Designing a minibinder for peptidoglycan recognition protein 1

The target is peptidoglycan recognition protein 1 from Ovalentaria.

Target sequence: MEQTVNIVSRLQWGAAAPKQKEALKGSAQRVVIHHTALQNCRGLPDSKEHLVSIQSMHMNQRGFDDIGYNFLIGGDGTVFEGRGWGVVGAHTKGHNQDSLGIAFMGNFNSDKLTEEALRSVKGLLLSGVSQNYIDPEFVLYGHRDLASTQCPGDNVYAALSHLRSGA

Starting binder sequence: QITAEELLEFLYKNLSKKELDKNLLIIVDYMLKKYGKKELREAAESFFKKNGAEKYLKQFQDLMDELANFDFSEKDR

All structures and effects on binding described here come from computation, and none has been measured.

Step 1. What does L67H do in the binder's fourth helix? Result: it is predicted to impair binding. Leucine packs against target M57. Histidine keeps that contact, reaches target I54, and hydrogen bonds to target H58 and the T36 backbone. However, binder F70 loses its hold on target H58 and R62, so fitting the polar ring may come at a neighbor's expense. The starting design remains the running best.

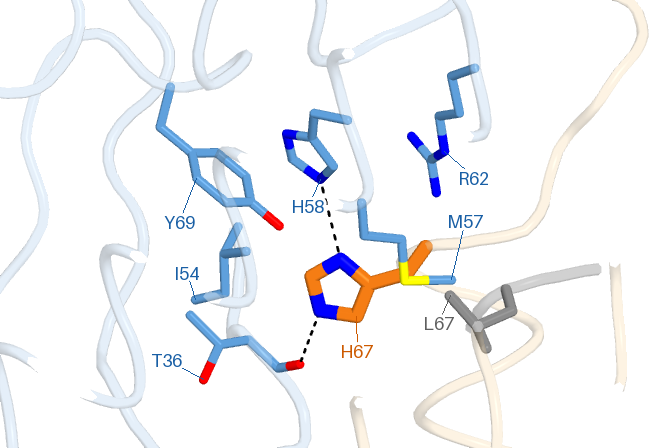
L67H beside target T36, I54, M57, H58 and R62, with the old side chain in gray, the new one in orange and target residues in blue. Here and below, any dashes link polar atoms that lie close in one sampled model; the discussion ignores those that don't recur across predictions.

Step 2. How does glutamine fare at the same position, in L67Q? Result: predicted affinity is lower. The backbone hydrogen bond to target R62 survives, but the packing on target M57 goes, as does the bond from binder D29 to target Q61. A polar amide is probably a poor substitute for leucine beside methionine. L67 stays.

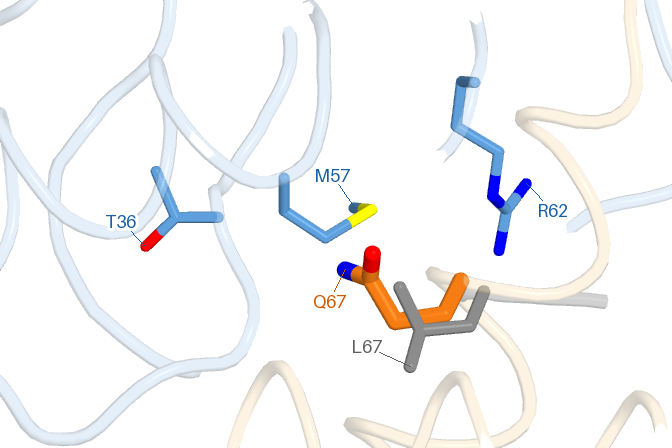
L67Q with target T36, M57 and R62.

Step 3. What follows from F70I, in the loop after the fourth helix? Result: the mutation is predicted to improve binding. Phenylalanine lies against target H58, F64 and H91, whereas isoleucine lies against M57, R62 and F64, keeping the backbone bond to R62. Further along, binder E74 gains contacts with target F64 and D65. The smaller, branched side chain may let the loop settle more comfortably. F70I joins the running best.

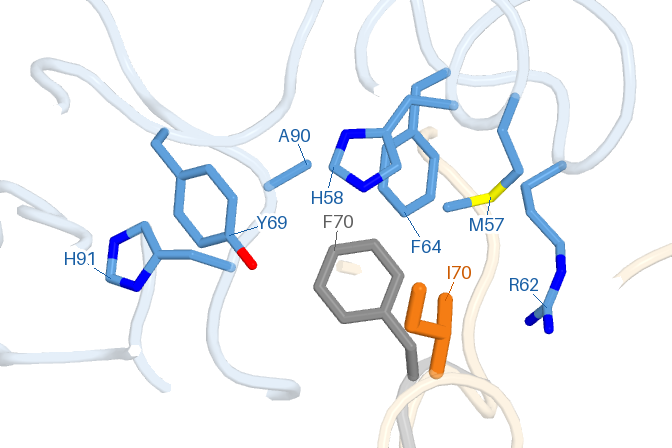
F70I among target M57, H58, R62, F64 and H91.

Step 4. What happens when K33A shortens a side chain in the second helix? Result: the predicted effect is strongly negative. Lysine hydrogen bonds to the backbone of target Q61, although it sits near the like charge of target R62. Alanine makes no lasting contact, and binder F72 also comes away from target A90, H91 and K93. The hydrogen bond seems to be worth more than relief from the repulsion. K33 is retained.

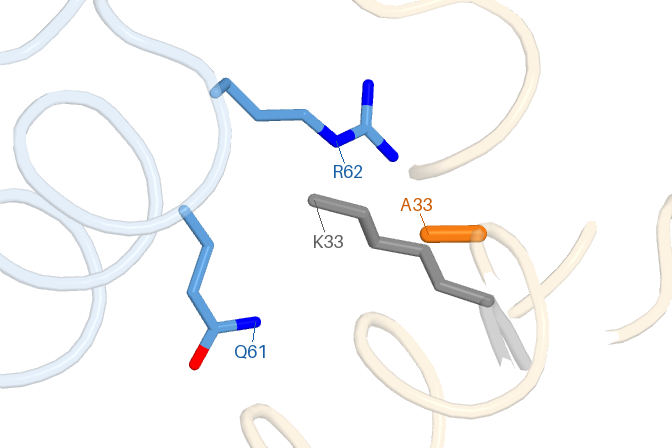
K33A near target Q61 and R62.

Step 5. Does D29E, the same charge on a longer side chain, make a difference? Result: it is predicted to be very damaging. Both acids form a salt bridge with target R62, but glutamate loses aspartate's hydrogen bond to target Q61, and the binder shifts on the target. Binder I26 loses its backbone bond to Q61 too. The site appears to need a particular reach as well as a charge. D29 stays.

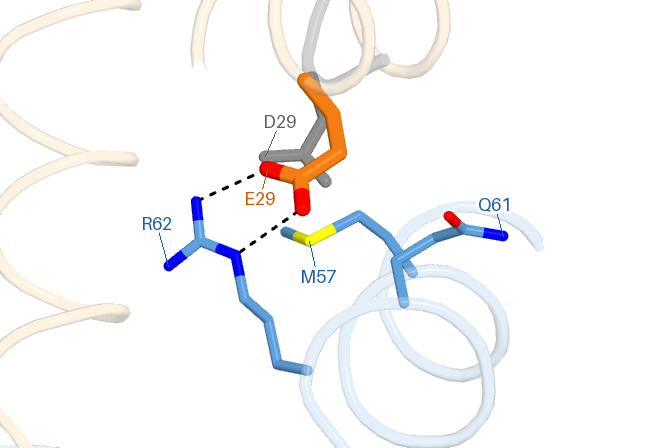
D29E with target M57, Q61 and R62.

Step 6. How does the binder's C-terminal loop respond to E74Y? Result: predicted affinity is much lower. Glutamate packs on target F64 and D65, hydrogen bonds to the D65 backbone and forms a salt bridge with target R83. Tyrosine holds none of these, and binder I70 loses its packing on target M57 and R62. The acid probably helps pin the loop in place. The running best is unchanged.

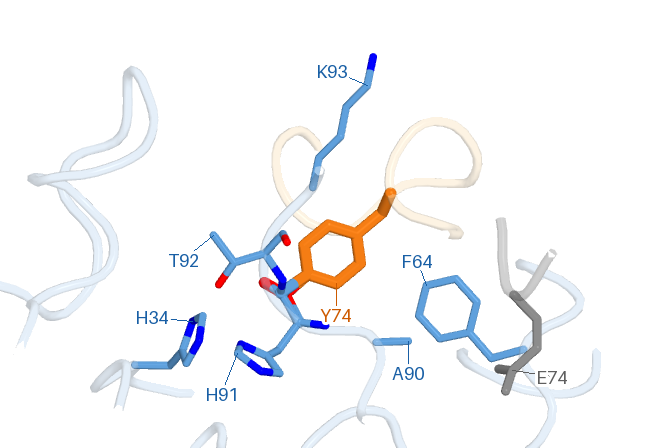
E74Y, with the old binder laid onto the new pose, near target F64, A90, H91, T92 and K93.

Step 7. What about R77W, at the binder's C-terminus? Result: it is predicted to impair binding severely. In the running best, arginine forms a salt bridge with target E22, hydrogen bonds to the G89 backbone and rests on V88, A90 and N96. Tryptophan finds no stable partner. Its rigid, neutral ring apparently cannot replace a flexible chain with a charged tip. R77 is kept.

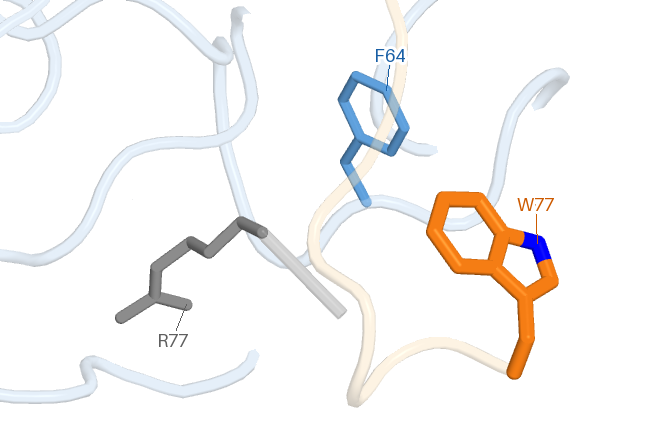
R77W, with the old binder laid onto the new pose, and target F64.

Step 8. Back in the second helix, what is the effect of I26M? Result: the predicted effect is negative. Both residues pack on target Q61, but with methionine the backbone hydrogen bond to Q61 disappears. The stiffer isoleucine may position this stretch of helix better, though the contacts only partly explain the outcome. I26 stays.

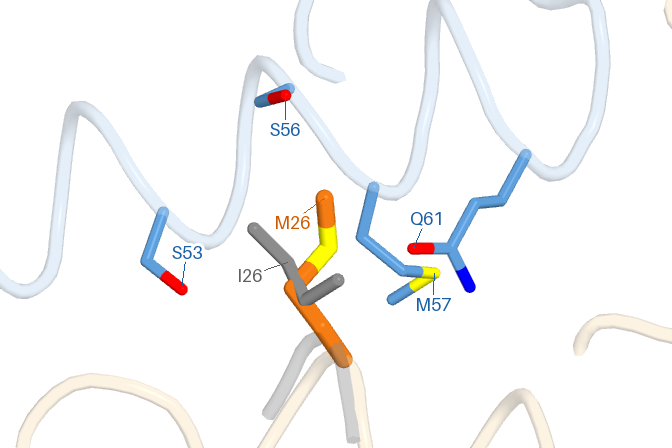
I26M with target S53, S56, M57 and Q61.

Step 9. How does K33R compare with the lysine it replaces? Result: it is predicted to be tolerated, with about the same binding. Arginine preserves the hydrogen bond to the backbone of target Q61 and adds packing on Q61 and R62, while still facing R62's positive charge. Taken with step 4, this suggests that a long hydrogen bond donor is what counts. The running best keeps lysine.

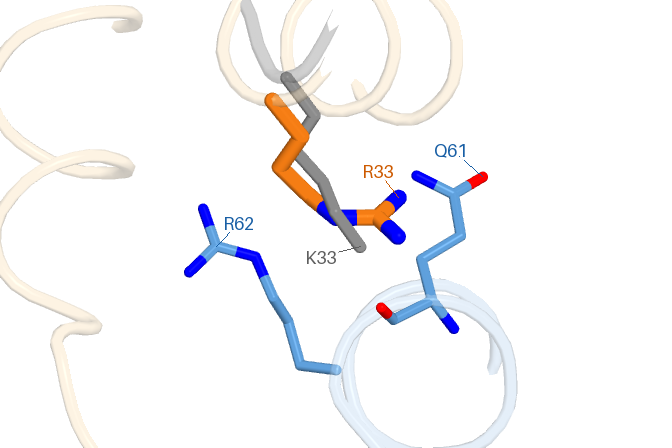
K33R beside target Q61 and R62.

Step 10. What does a small polar residue do at binder position 67, in L67S? Result: predicted affinity falls. Serine retains the backbone bond to target R62 but no longer touches target M57. Binder L25 and F72 also lose some packing. As with glutamine, giving up the nonpolar side chain is a likely cost. The mutation is not carried forward.

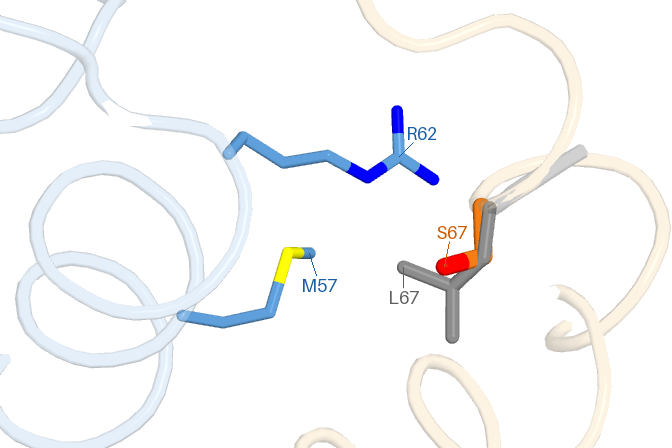
L67S with target M57 and R62.

Step 11. And a large aromatic residue there, in L67Y? Result: this is predicted to be highly damaging. Tyrosine still packs on target M57 and adds a hydrogen bond to the T36 backbone, yet binder I70 loses contact with M57 and binder N69 loses its bond to target T149. As with histidine, a ring seems to disturb its neighbors, so touching M57 is not enough. Leucine remains.

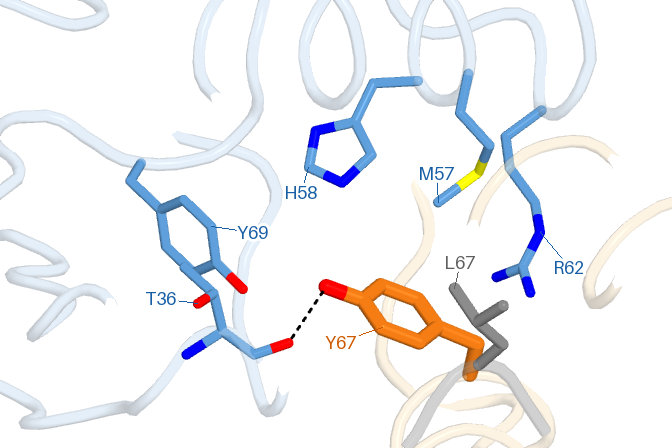
L67Y among target T36, M57, H58, R62 and Y69.

Step 12. What comes of L25F, which enlarges a nonpolar residue in the second helix? Result: the predicted effect is large and negative. Phenylalanine touches the same target residues as leucine: L38, S53, I54 and M57. However, binder I26 and D29 both lose their hydrogen bonds to target Q61. The extra bulk may nudge the helix out of position. L25 stays.

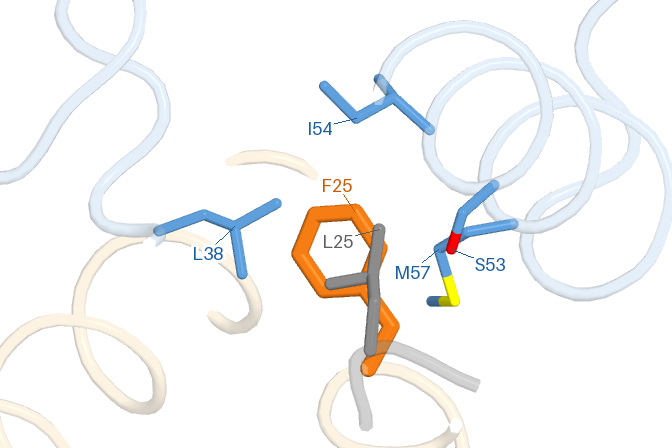
L25F against target L38, S53, I54 and M57.

Step 13. How does D71P play out in the C-terminal loop? Result: it is predicted to be advantageous. Aspartate only grazes target K93. Proline packs on target F64, A90 and H91, and its backbone accepts a hydrogen bond from target R62. Some contacts go, including that of binder L67 with target M57, while binder Q59 gains bonds to target A37 and N107. The compact ring probably suits this largely nonpolar patch and may also stiffen the loop. D71P joins F70I in the running best.

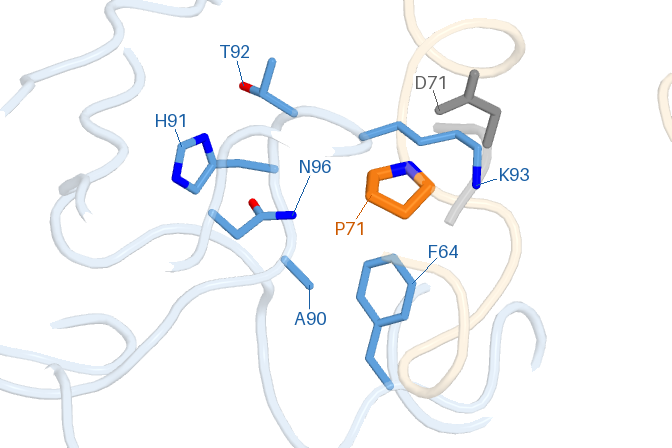
D71P, with the old binder laid onto the new pose, near target F64, A90, H91, T92 and K93.

Step 14. What does K22H change in the second helix? Result: predicted affinity is essentially unchanged. Lysine and histidine alike make only marginal contact with target E49. The position lies at the edge of the interface, which probably explains why the charge matters little. The running best keeps K22.

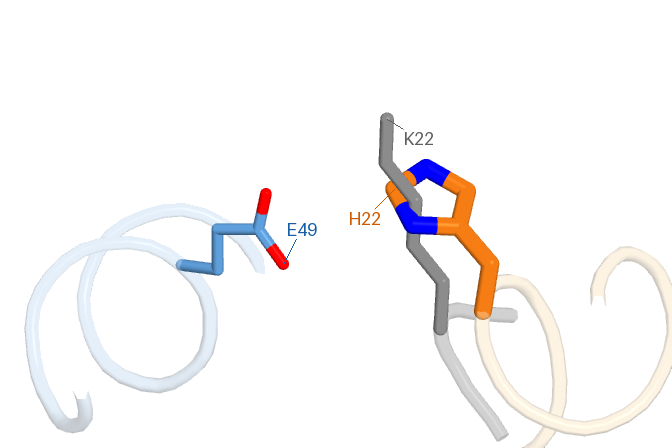
K22H near target E49.

Step 15. What happens when E74K reverses a charge in the C-terminal loop? Result: it is predicted to impair binding sharply. Glutamate sits near the like charge of target D65, and lysine turns that into a salt bridge. But it gives up the salt bridge to target R83, the hydrogen bond to the target D65 backbone and the packing on target F64. As with tyrosine, losing this network is the likely cause. E74 stays.

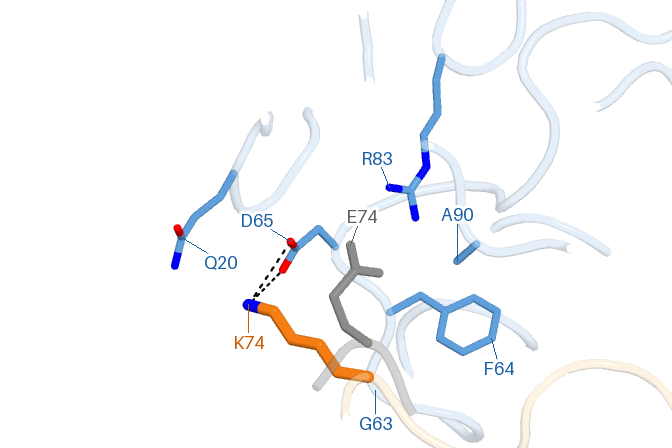
E74K with target F64, D65, R83 and A90.

The best design overall is the one from step 13, carrying F70I + D71P. Its predicted binding is far better than that of the starting design, and its interface is modelled with confidence.

Final binder sequence: QITAEELLEFLYKNLSKKELDKNLLIIVDYMLKKYGKKELREAAESFFKKNGAEKYLKQFQDLMDELANIPFSEKDR

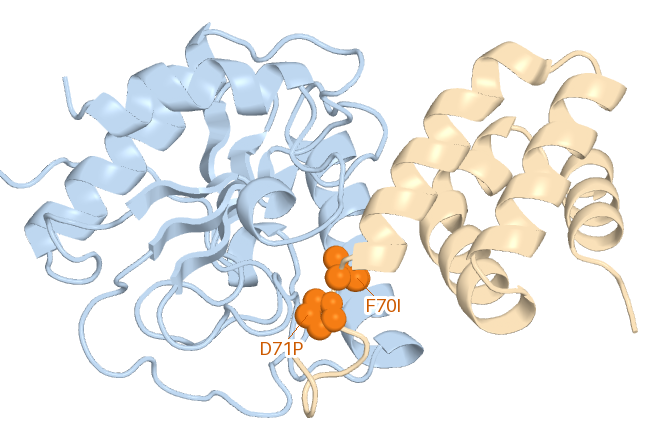
The final complex, with the target in pale blue, the binder in pale orange and the side chains changed by F70I + D71P as orange spheres.

For this target, the predictions favor a close fit over added bulk. In the binder's second helix, they favor leucine at 25 against target L38, I54 and M57, and isoleucine at 26 against target Q61. Binder position 29 is best served by a short acid that engages both target Q61 and R62, and position 33 by lysine or arginine reaching the Q61 backbone.

In the binder's fourth helix, leucine at 67 is preferred to every polar or aromatic replacement tried, although its final contact is only a backbone bond to target R62. Binder Q59, D62, L63, D65, E66 and N69 also line the interface, around target A37, N107 and T149, but are not varied here.

In the binder's C-terminal loop, the predictions favor compact nonpolar residues, with isoleucine at 70 against target R62 and proline at 71 against target F64, A90 and H91. Beyond them, glutamate at 74 pairs with target R83, and arginine at 77 with target E22. The predictions argue against aromatic rings at binder positions 25, 67, 74 and 77, a longer acid at 29, alanine at 33, and any new hydrogen bond or salt bridge that comes at the cost of the network already in place.